User: The target is a bacterial acylphosphatase: MNSSEKTYIKKYLSHGRVQGVGYRQFVHSTARKLALCGTVRNLPTGTVETLAYGPQSALNELLQALKKGPPAAEVSTVTITSDKQTTEKNWNDFTILY

The starting nanobody, numbered sequentially like the target, is: QVQLVESGGGLVQPGGSLRLSCVDSRSLVSKAVLNWYRQAPGKERELVAALFRDGGTYYADSVKGRFTISRDNAKNTVYLQMRDLKPEDTAVYYCNLFNSETNEDSPWGQGTQVTVSS

A model of the two together, with the target as the first chain:
Amino acid sequence: MNSSEKTYIKKYLSHGRVQGVGYRQFVHSTARKLALCGTVRNLPTGTVETLAYGPQSALNELLQALKKGPPAAEVSTVTITSDKQTTEKNWNDFTILY
Amino acid sequence: QVQLVESGGGLVQPGGSLRLSCVDSRSLVSKAVLNWYRQAPGKERELVAALFRDGGTYYADSVKGRFTISRDNAKNTVYLQMRDLKPEDTAVYYCNLFNSETNEDSPWGQGTQVTVSS
Repeated sequence: MNSSEKTYIKKYLSHGRVQGVGYRQFVHSTARKLALCGTVRNLPTGTVETLAYGPQSALNELLQALKKGPPAAEVSTVTITSDKQTTEKNWNDFTILY
Repeated sequence: QVQLVESGGGLVQPGGSLRLSCVDSRSLVSKAVLNWYRQAPGKERELVAALFRDGGTYYADSVKGRFTISRDNAKNTVYLQMRDLKPEDTAVYYCNLFNSETNEDSPWGQGTQVTVSS
């Protein structure tokens, strides 16, 4: 068994009442607690897109947090629309895109 | 209400070792992401190690290979084993529990001072 933890880039799509409720700020704060890099942004469809890079363990914790969301959100579902194993780190921090 | 008590700090020479402990009075260690942060004078608190619920870990680049996070669920305790300590490791160390299912953090404890000096 290799001793290095595999790393991934995942794209999450959050549905429900997720825009205008502090969701992106919540995602940013959570990702930093989990040492994840990437981005979060609102999409024109009314959903929130999160791109995150890190180990599977941290990305699994992020999924749980995204399903709950901040108090003002009503998250109906979170889907993973892209999931790619990679050692290439495209970001050094976690940023909100406007 | 989670209450955390950090211990195990002290004065150590460069190259030395310390094991920090964090005792959780509410028995939540098995249910949370476990973090160690440190804060040097005049600096922001930084995450140095994490232990995720599935057993995966994270270490900051500055401590990777020298620090090991672990837990003992029976004792409700989180550990940070520190080896090959350097002056730049001097800081107050804090543990933290994060429940990703409720999005709640533990309150900060008093921390434990680690000083690495000749």

Advisor: Every structure and binding effect here is a computer prediction, not a measurement.

User: Does the mutant with phenylalanine 52 to tyrosine and phenylalanine 98 to leucine bind more tightly or more loosely than the starting design?

Advisor: Far more loosely, in the prediction, with no reliable pose. The original rings, in CDR2 and CDR3 respectively, both rest on target Leu34. Either replacement could disturb that packing.

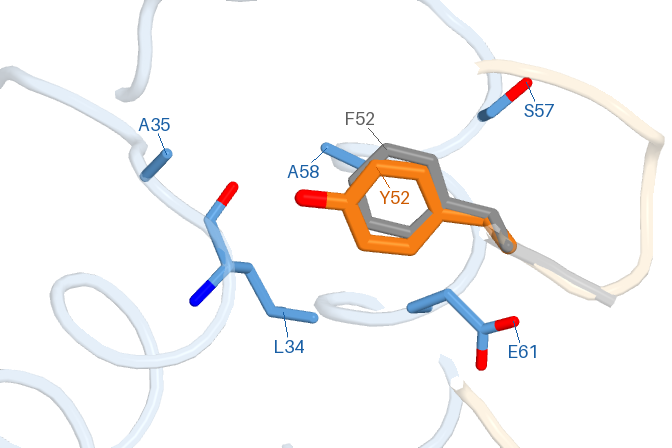
Phenylalanine 52 to tyrosine on the earlier pose, with old side chain gray, new orange, and target residues including Leu34 and Glu61 blue. Only one of the repeated predictions is pictured each time, with dashes for its possible hydrogen bonds; the text follows the consensus of the predictions, so the two can differ.

User: Does tyrosine 58 to asparagine make the association less stable?

Advisor: No, predicted stability rises, making this the running best. Tyr58 only lies against target Ala35. The smaller amide keeps that contact, hydrogen-bonds to its backbone and reaches target Pro55. Binder Asn35 also gains a bond to target Lys33's backbone, suggesting closer seating.

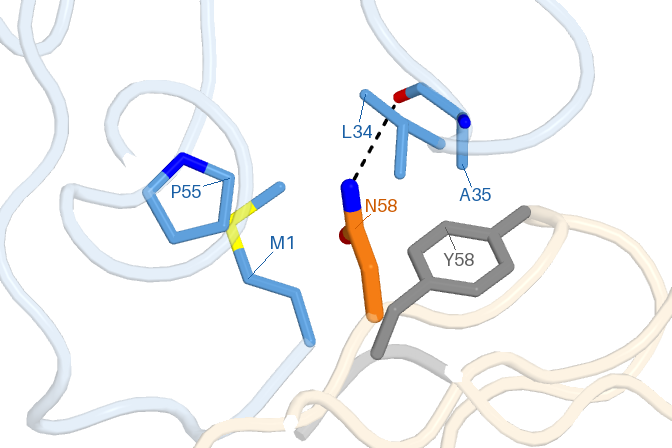
Tyrosine 58 to asparagine beside target Ala35 and Pro55.

User: Is the mutant with arginine 53 to lysine and glycine 56 to aspartate worse at binding?

Advisor: Yes, it is predicted to be far worse and finds no dependable pose. Arg53 holds target Glu61 through a salt bridge and a backbone hydrogen bond, while Gly56 grazes target Ser57. Lysine may miss arginine's geometry, or the added acid may repel Glu61.

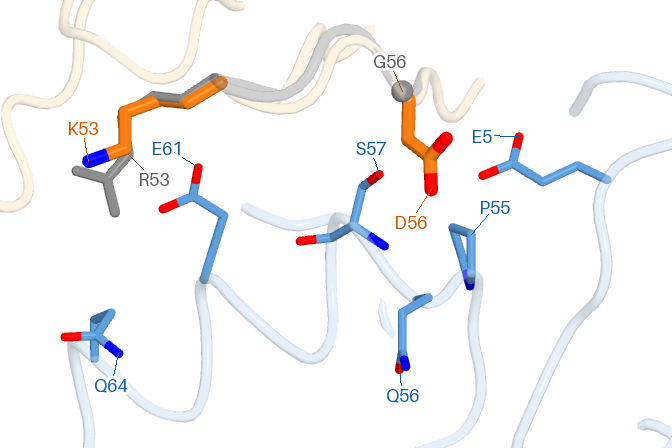
Arginine 53 to lysine and glycine 56 to aspartate on the earlier pose, near target Ser57 and Glu61.

User: Would aspartate 54 to phenylalanine with glutamate 101 to leucine change binding?

Advisor: Yes, modelled binding is much weaker. Phe54 loses aspartate's hydrogen bond to target Ser57, while Leu101 turns a glancing contact with target Gln64 into packing. The binder shifts toward the target's N-terminus, giving up contacts with target Lys33, Leu34 and Ala35.

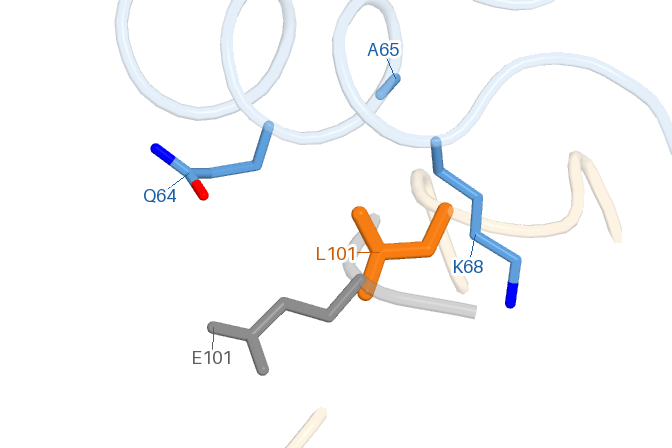
Glutamate 101 to leucine near target Gln64 and Lys68.

User: Does asparagine 58 to glutamine with aspartate 105 to asparagine improve binding?

Advisor: No, predicted binding is far worse, with no credible pose. Neutralizing Asp105 removes its salt bridge to target Lys33, and the longer Gln58 may fit differently against target Ala35. The two effects cannot be separated.

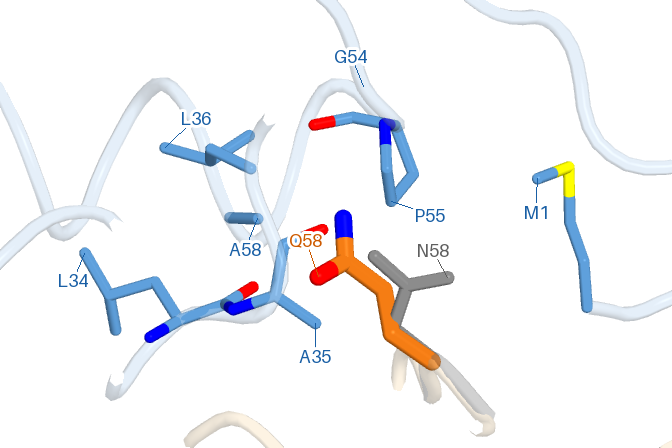
Asparagine 58 to glutamine on the earlier pose, near target Ala35 and Pro55.

User: Does threonine 57 to tyrosine tighten or loosen binding?

Advisor: Neither; computed binding is about the same, so threonine stays. It skims target Glu5 and Pro55, whereas tyrosine lies against target Met1, a terminal contact that apparently adds little.

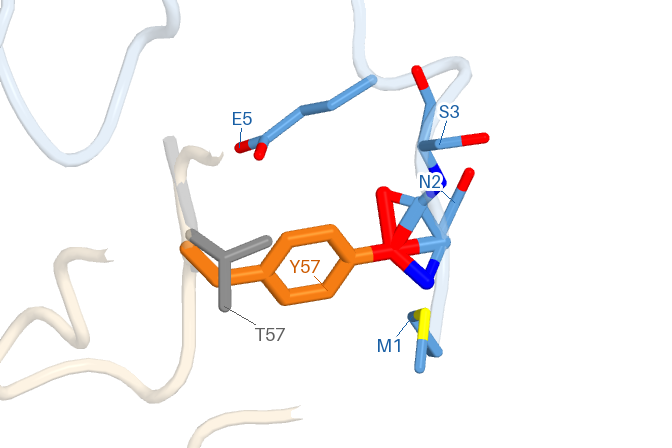
Threonine 57 to tyrosine near target Met1 and Glu5.

User: Does asparagine 58 to alanine with tyrosine 59 to leucine destabilize the complex?

Advisor: No, it is predicted to be more stable and becomes the running best. Ala58 gives up the hydrogen bond to target Ala35 and only brushes it and Pro55. Neither residue at binder position 59 touches the target steadily, so the contacts do not explain the gain.

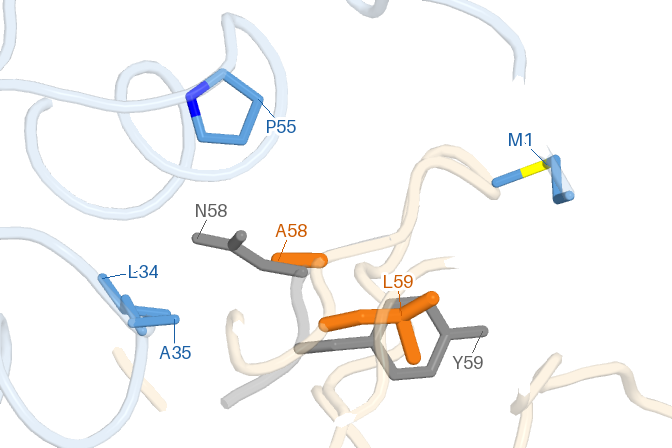
Asparagine 58 to alanine and tyrosine 59 to leucine, with target Ala35 and Pro55.

User: Is arginine 53 to asparagine with asparagine 103 to glutamine worse than the running best?

Advisor: Yes, far worse by prediction, and no pose is convincing. Asn53 cannot form the salt bridge to target Glu61. In the running best, Asn103 rests on target Phe26 and hydrogen-bonds to target Ser29 and Lys33, which a longer amide might overshoot.

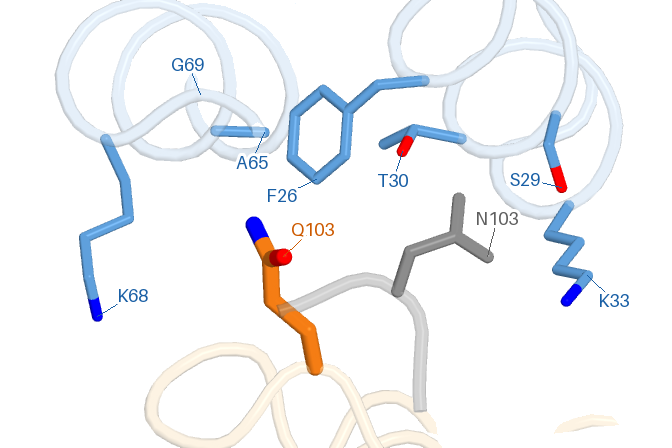
Asparagine 103 to glutamine on the earlier pose, near target Phe26, Ser29 and Lys33.

User: Would glycine 56 to alanine with threonine 102 to glutamate make any difference?

Advisor: Yes, binding is expected to weaken. Both positions are marginal before and after, near target Ser57 and Lys68 respectively. However, binder Phe52 and Arg53 lose their packing on target Glu61, and Arg53 its backbone hydrogen bond, perhaps because CDR2 bends differently without glycine.

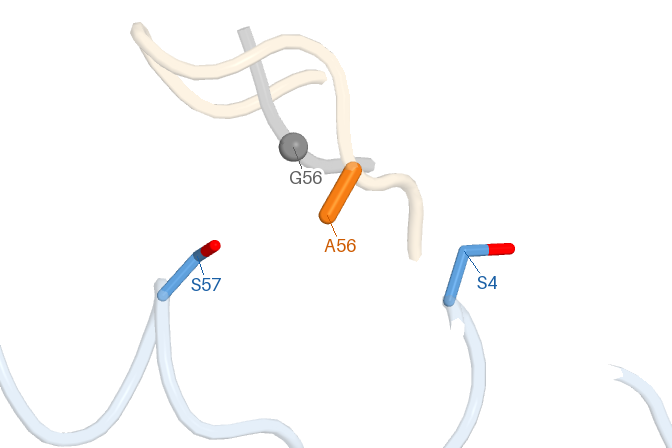
Glycine 56 to alanine near target Ser4 and Ser57.

User: Does valine 33 to isoleucine with phenylalanine 98 to asparagine help?

Advisor: No, modelled binding is far worse, without a trustworthy pose. Val33 in CDR1 sits against target Leu34 and Glu61, and Phe98 covers target Thr30, Lys33 and Leu34. Asparagine probably leaves that largely nonpolar patch poorly covered, though isoleucine could also crowd it.

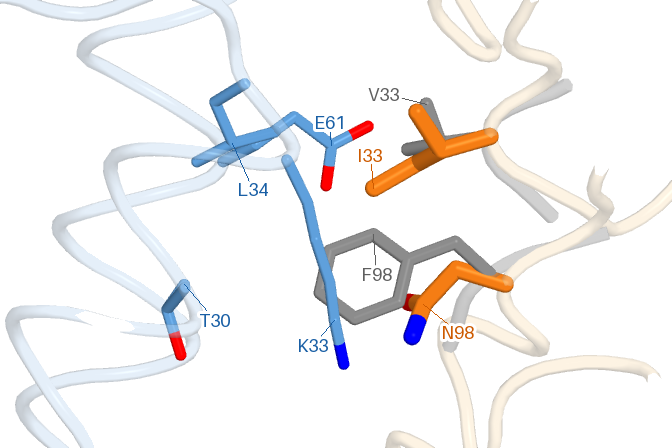
Valine 33 to isoleucine and phenylalanine 98 to asparagine around target Leu34.

User: Is binding tighter or looser with phenylalanine 52 to tryptophan and serine 100 to asparagine?

Advisor: Much looser, the prediction says, with no clear pose. Phe52 fits among target Leu34, Ser57, Ala58 and Glu61, and Ser100 hydrogen-bonds to that same glutamate. Either larger side chain may lack room.

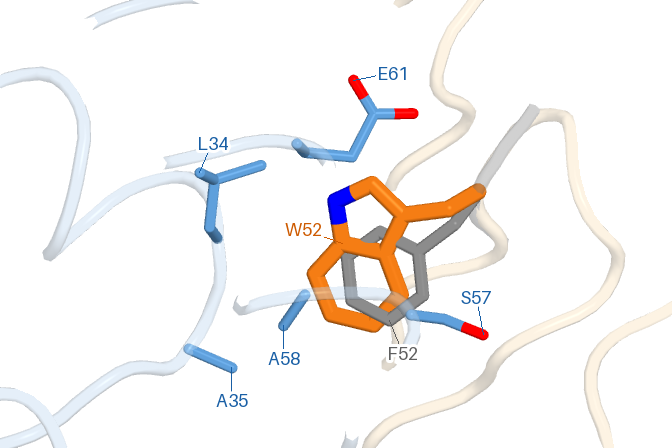
Phenylalanine 52 to tryptophan on the earlier pose, among target Leu34, Ala58 and Glu61.

User: Does phenylalanine 52 to tyrosine with arginine 53 to histidine lower stability?

Advisor: Yes, computed stability falls. Tyr52 keeps the ring's contacts and adds a hydrogen bond to target Leu34's backbone. His53 hydrogen-bonds to target Glu61 but loses the salt bridge, which plausibly outweighs that addition.

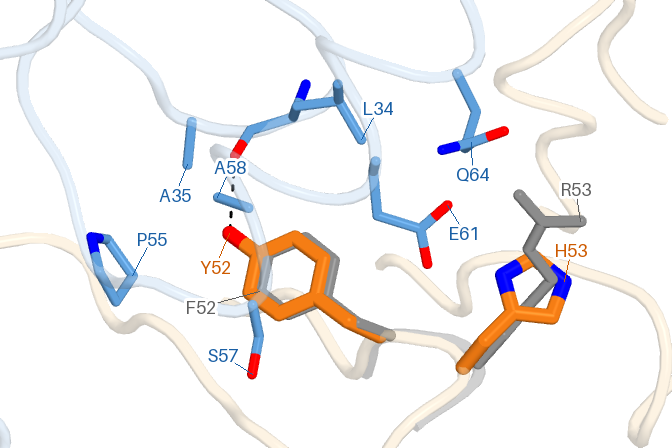
Phenylalanine 52 to tyrosine and arginine 53 to histidine near target Leu34 and Glu61.

User: Is phenylalanine 52 to tyrosine with aspartate 54 to glycine worse at binding?

Advisor: No, it is predicted to be better and becomes the running best. Tyr52 bonds to target Leu34's backbone and reaches target Pro55, now with Arg53 retained. Gly54 surrenders the hydrogen bond to target Ser57. Binder Leu47 and Ala58 gain contact with target Met1, and binder Leu59 pairs backbones with target Asn2. Neither replacement can take sole credit.

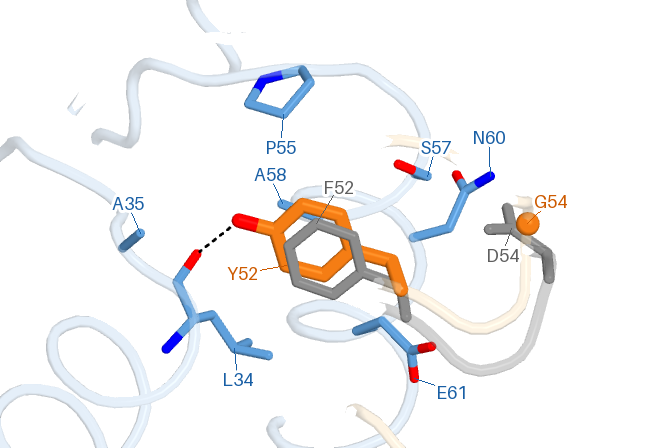
Phenylalanine 52 to tyrosine and aspartate 54 to glycine near target Leu34, Pro55 and Ser57.

User: Would tyrosine 52 to serine alter binding?

Advisor: Yes, predicted binding is far weaker, and the pose becomes uncertain. Serine keeps a hydroxyl but is probably too short to reach target Leu34's backbone or fill the ring's space.

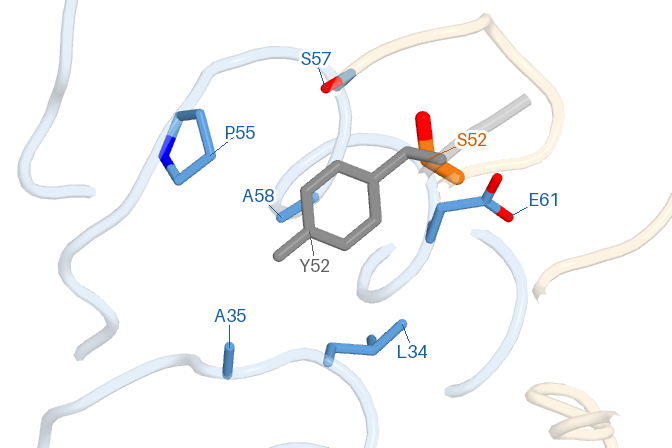
Tyrosine 52 to serine on the earlier pose, near target Leu34 and Ala58.

User: Does tyrosine 52 to lysine improve binding?

Advisor: No, modelled binding is far worse, with no settled pose. Although target Glu61 is nearby, a flexible, charged chain seems a poor substitute for a flat ring against target Leu34 and Ala58.

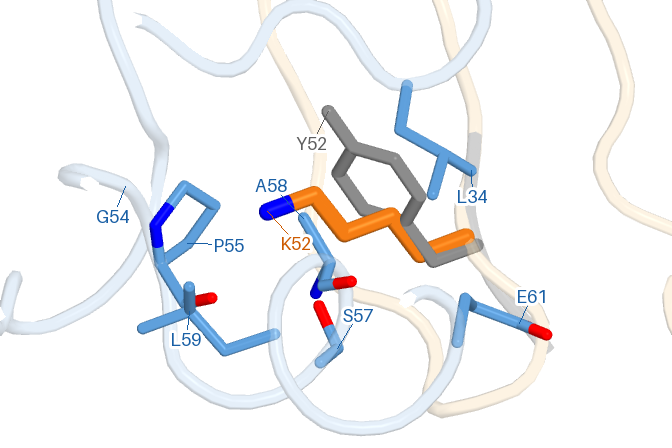
Tyrosine 52 to lysine on the earlier pose, near target Leu34 and Glu61.

User: Do tyrosine 52 to glutamine and alanine 58 to glutamine tighten or loosen binding?

Advisor: They loosen predicted binding greatly. Gln52 retains only target Ser57 and Ala58. Gln58 extends beyond target Met1 to bond with the backbones of target Leu34 and Ala35, apparently without making up for the missing ring.

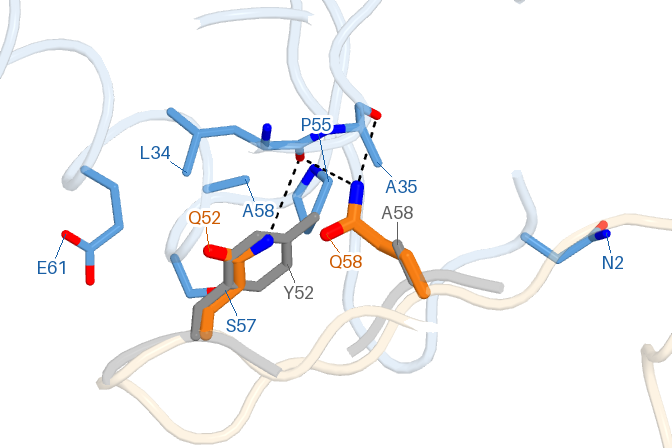
Tyrosine 52 to glutamine and alanine 58 to glutamine around target Leu34 and Ala35.

User: Does leucine 59 to methionine with aspartate 105 to tryptophan make the association less stable?

Advisor: Yes, much less stable by computation. Met59 preserves the backbone bond to target Asn2. Trp105 touches target Lys33 but forms no salt bridge, and binder Phe98 loses contact with that lysine, making position 105 the likelier cause.

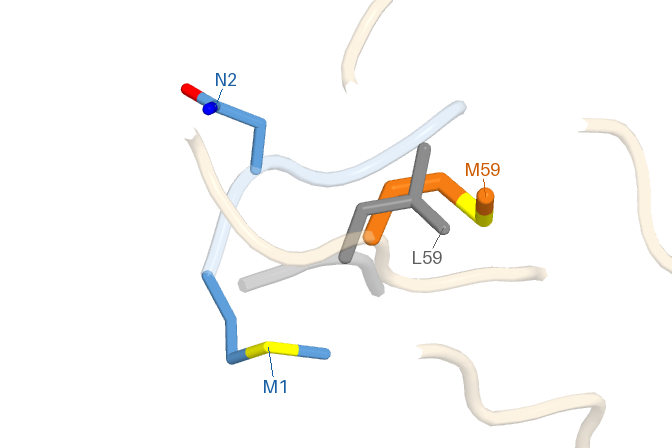
Leucine 59 to methionine beside target Met1 and Asn2.

User: Is phenylalanine 98 to tyrosine worse than the running best?

Advisor: No, it is predicted to be about equivalent, so phenylalanine stays. Either ring covers target Thr30, Lys33 and Leu34. Binder Glu101 gains packing on target Gln64, while binder Asn103 loses target Ala65 and Lys68.

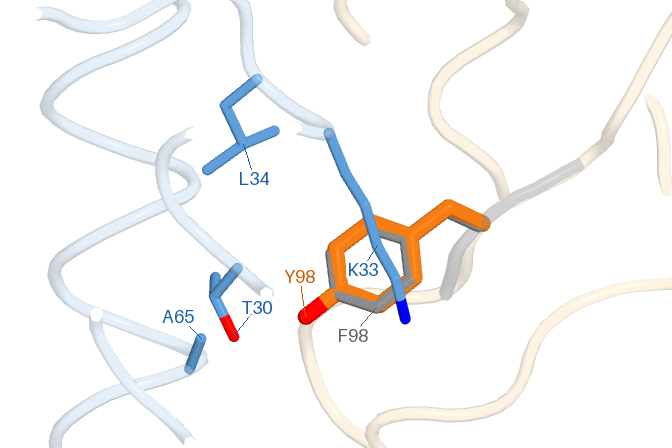
Phenylalanine 98 to tyrosine against target Thr30, Lys33 and Leu34.

User: Which design is best overall, and what does this target want?

Advisor: The best carries phenylalanine 52 to tyrosine, aspartate 54 to glycine, tyrosine 58 to alanine and tyrosine 59 to leucine, and is predicted to bind far better than the start: QVQLVESGGGLVQPGGSLRLSCVDSRSLVSKAVLNWYRQAPGKERELVAALYRGGGTALADSVKGRFTISRDNAKNTVYLQMRDLKPEDTAVYYCNLFNSETNEDSPWGQGTQVTVSS

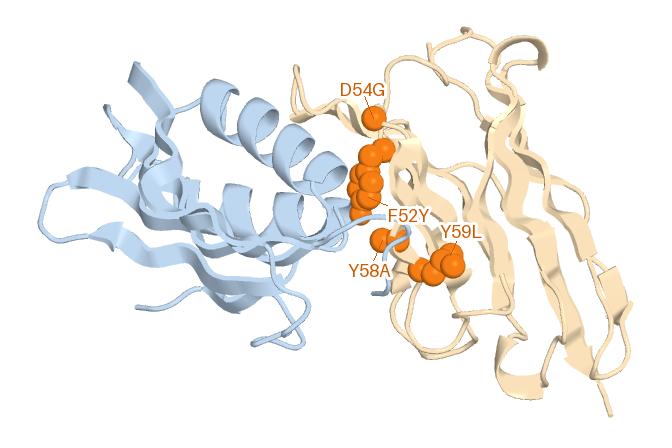
The final complex, with target pale blue, binder pale orange and changed side chains as orange spheres.

The predictions favor aromatic rings at binder positions 52 and 98, both against target Leu34: tyrosine at 52, where it can also bond to the backbone, and phenylalanine or tyrosine at 98. They favor two salt bridges, binder Arg53 to target Glu61 and binder Asp105 to target Lys33, though these are only ever replaced alongside another residue.

In the best design, binder Val33 adds packing on target Leu34, and the short, polar Ser100 and Asn103 hydrogen-bond around target Glu61, Ala65 and Gly69. Binder positions 54, 56 and 58 are small, and Thr57 and Leu59 pair backbones with the target's N-terminal segment.

The predictions argue against losing either ring or either salt bridge and, less conclusively, against enlarging those small residues. Extra contacts at the edge do not appear to compensate for a disturbed center.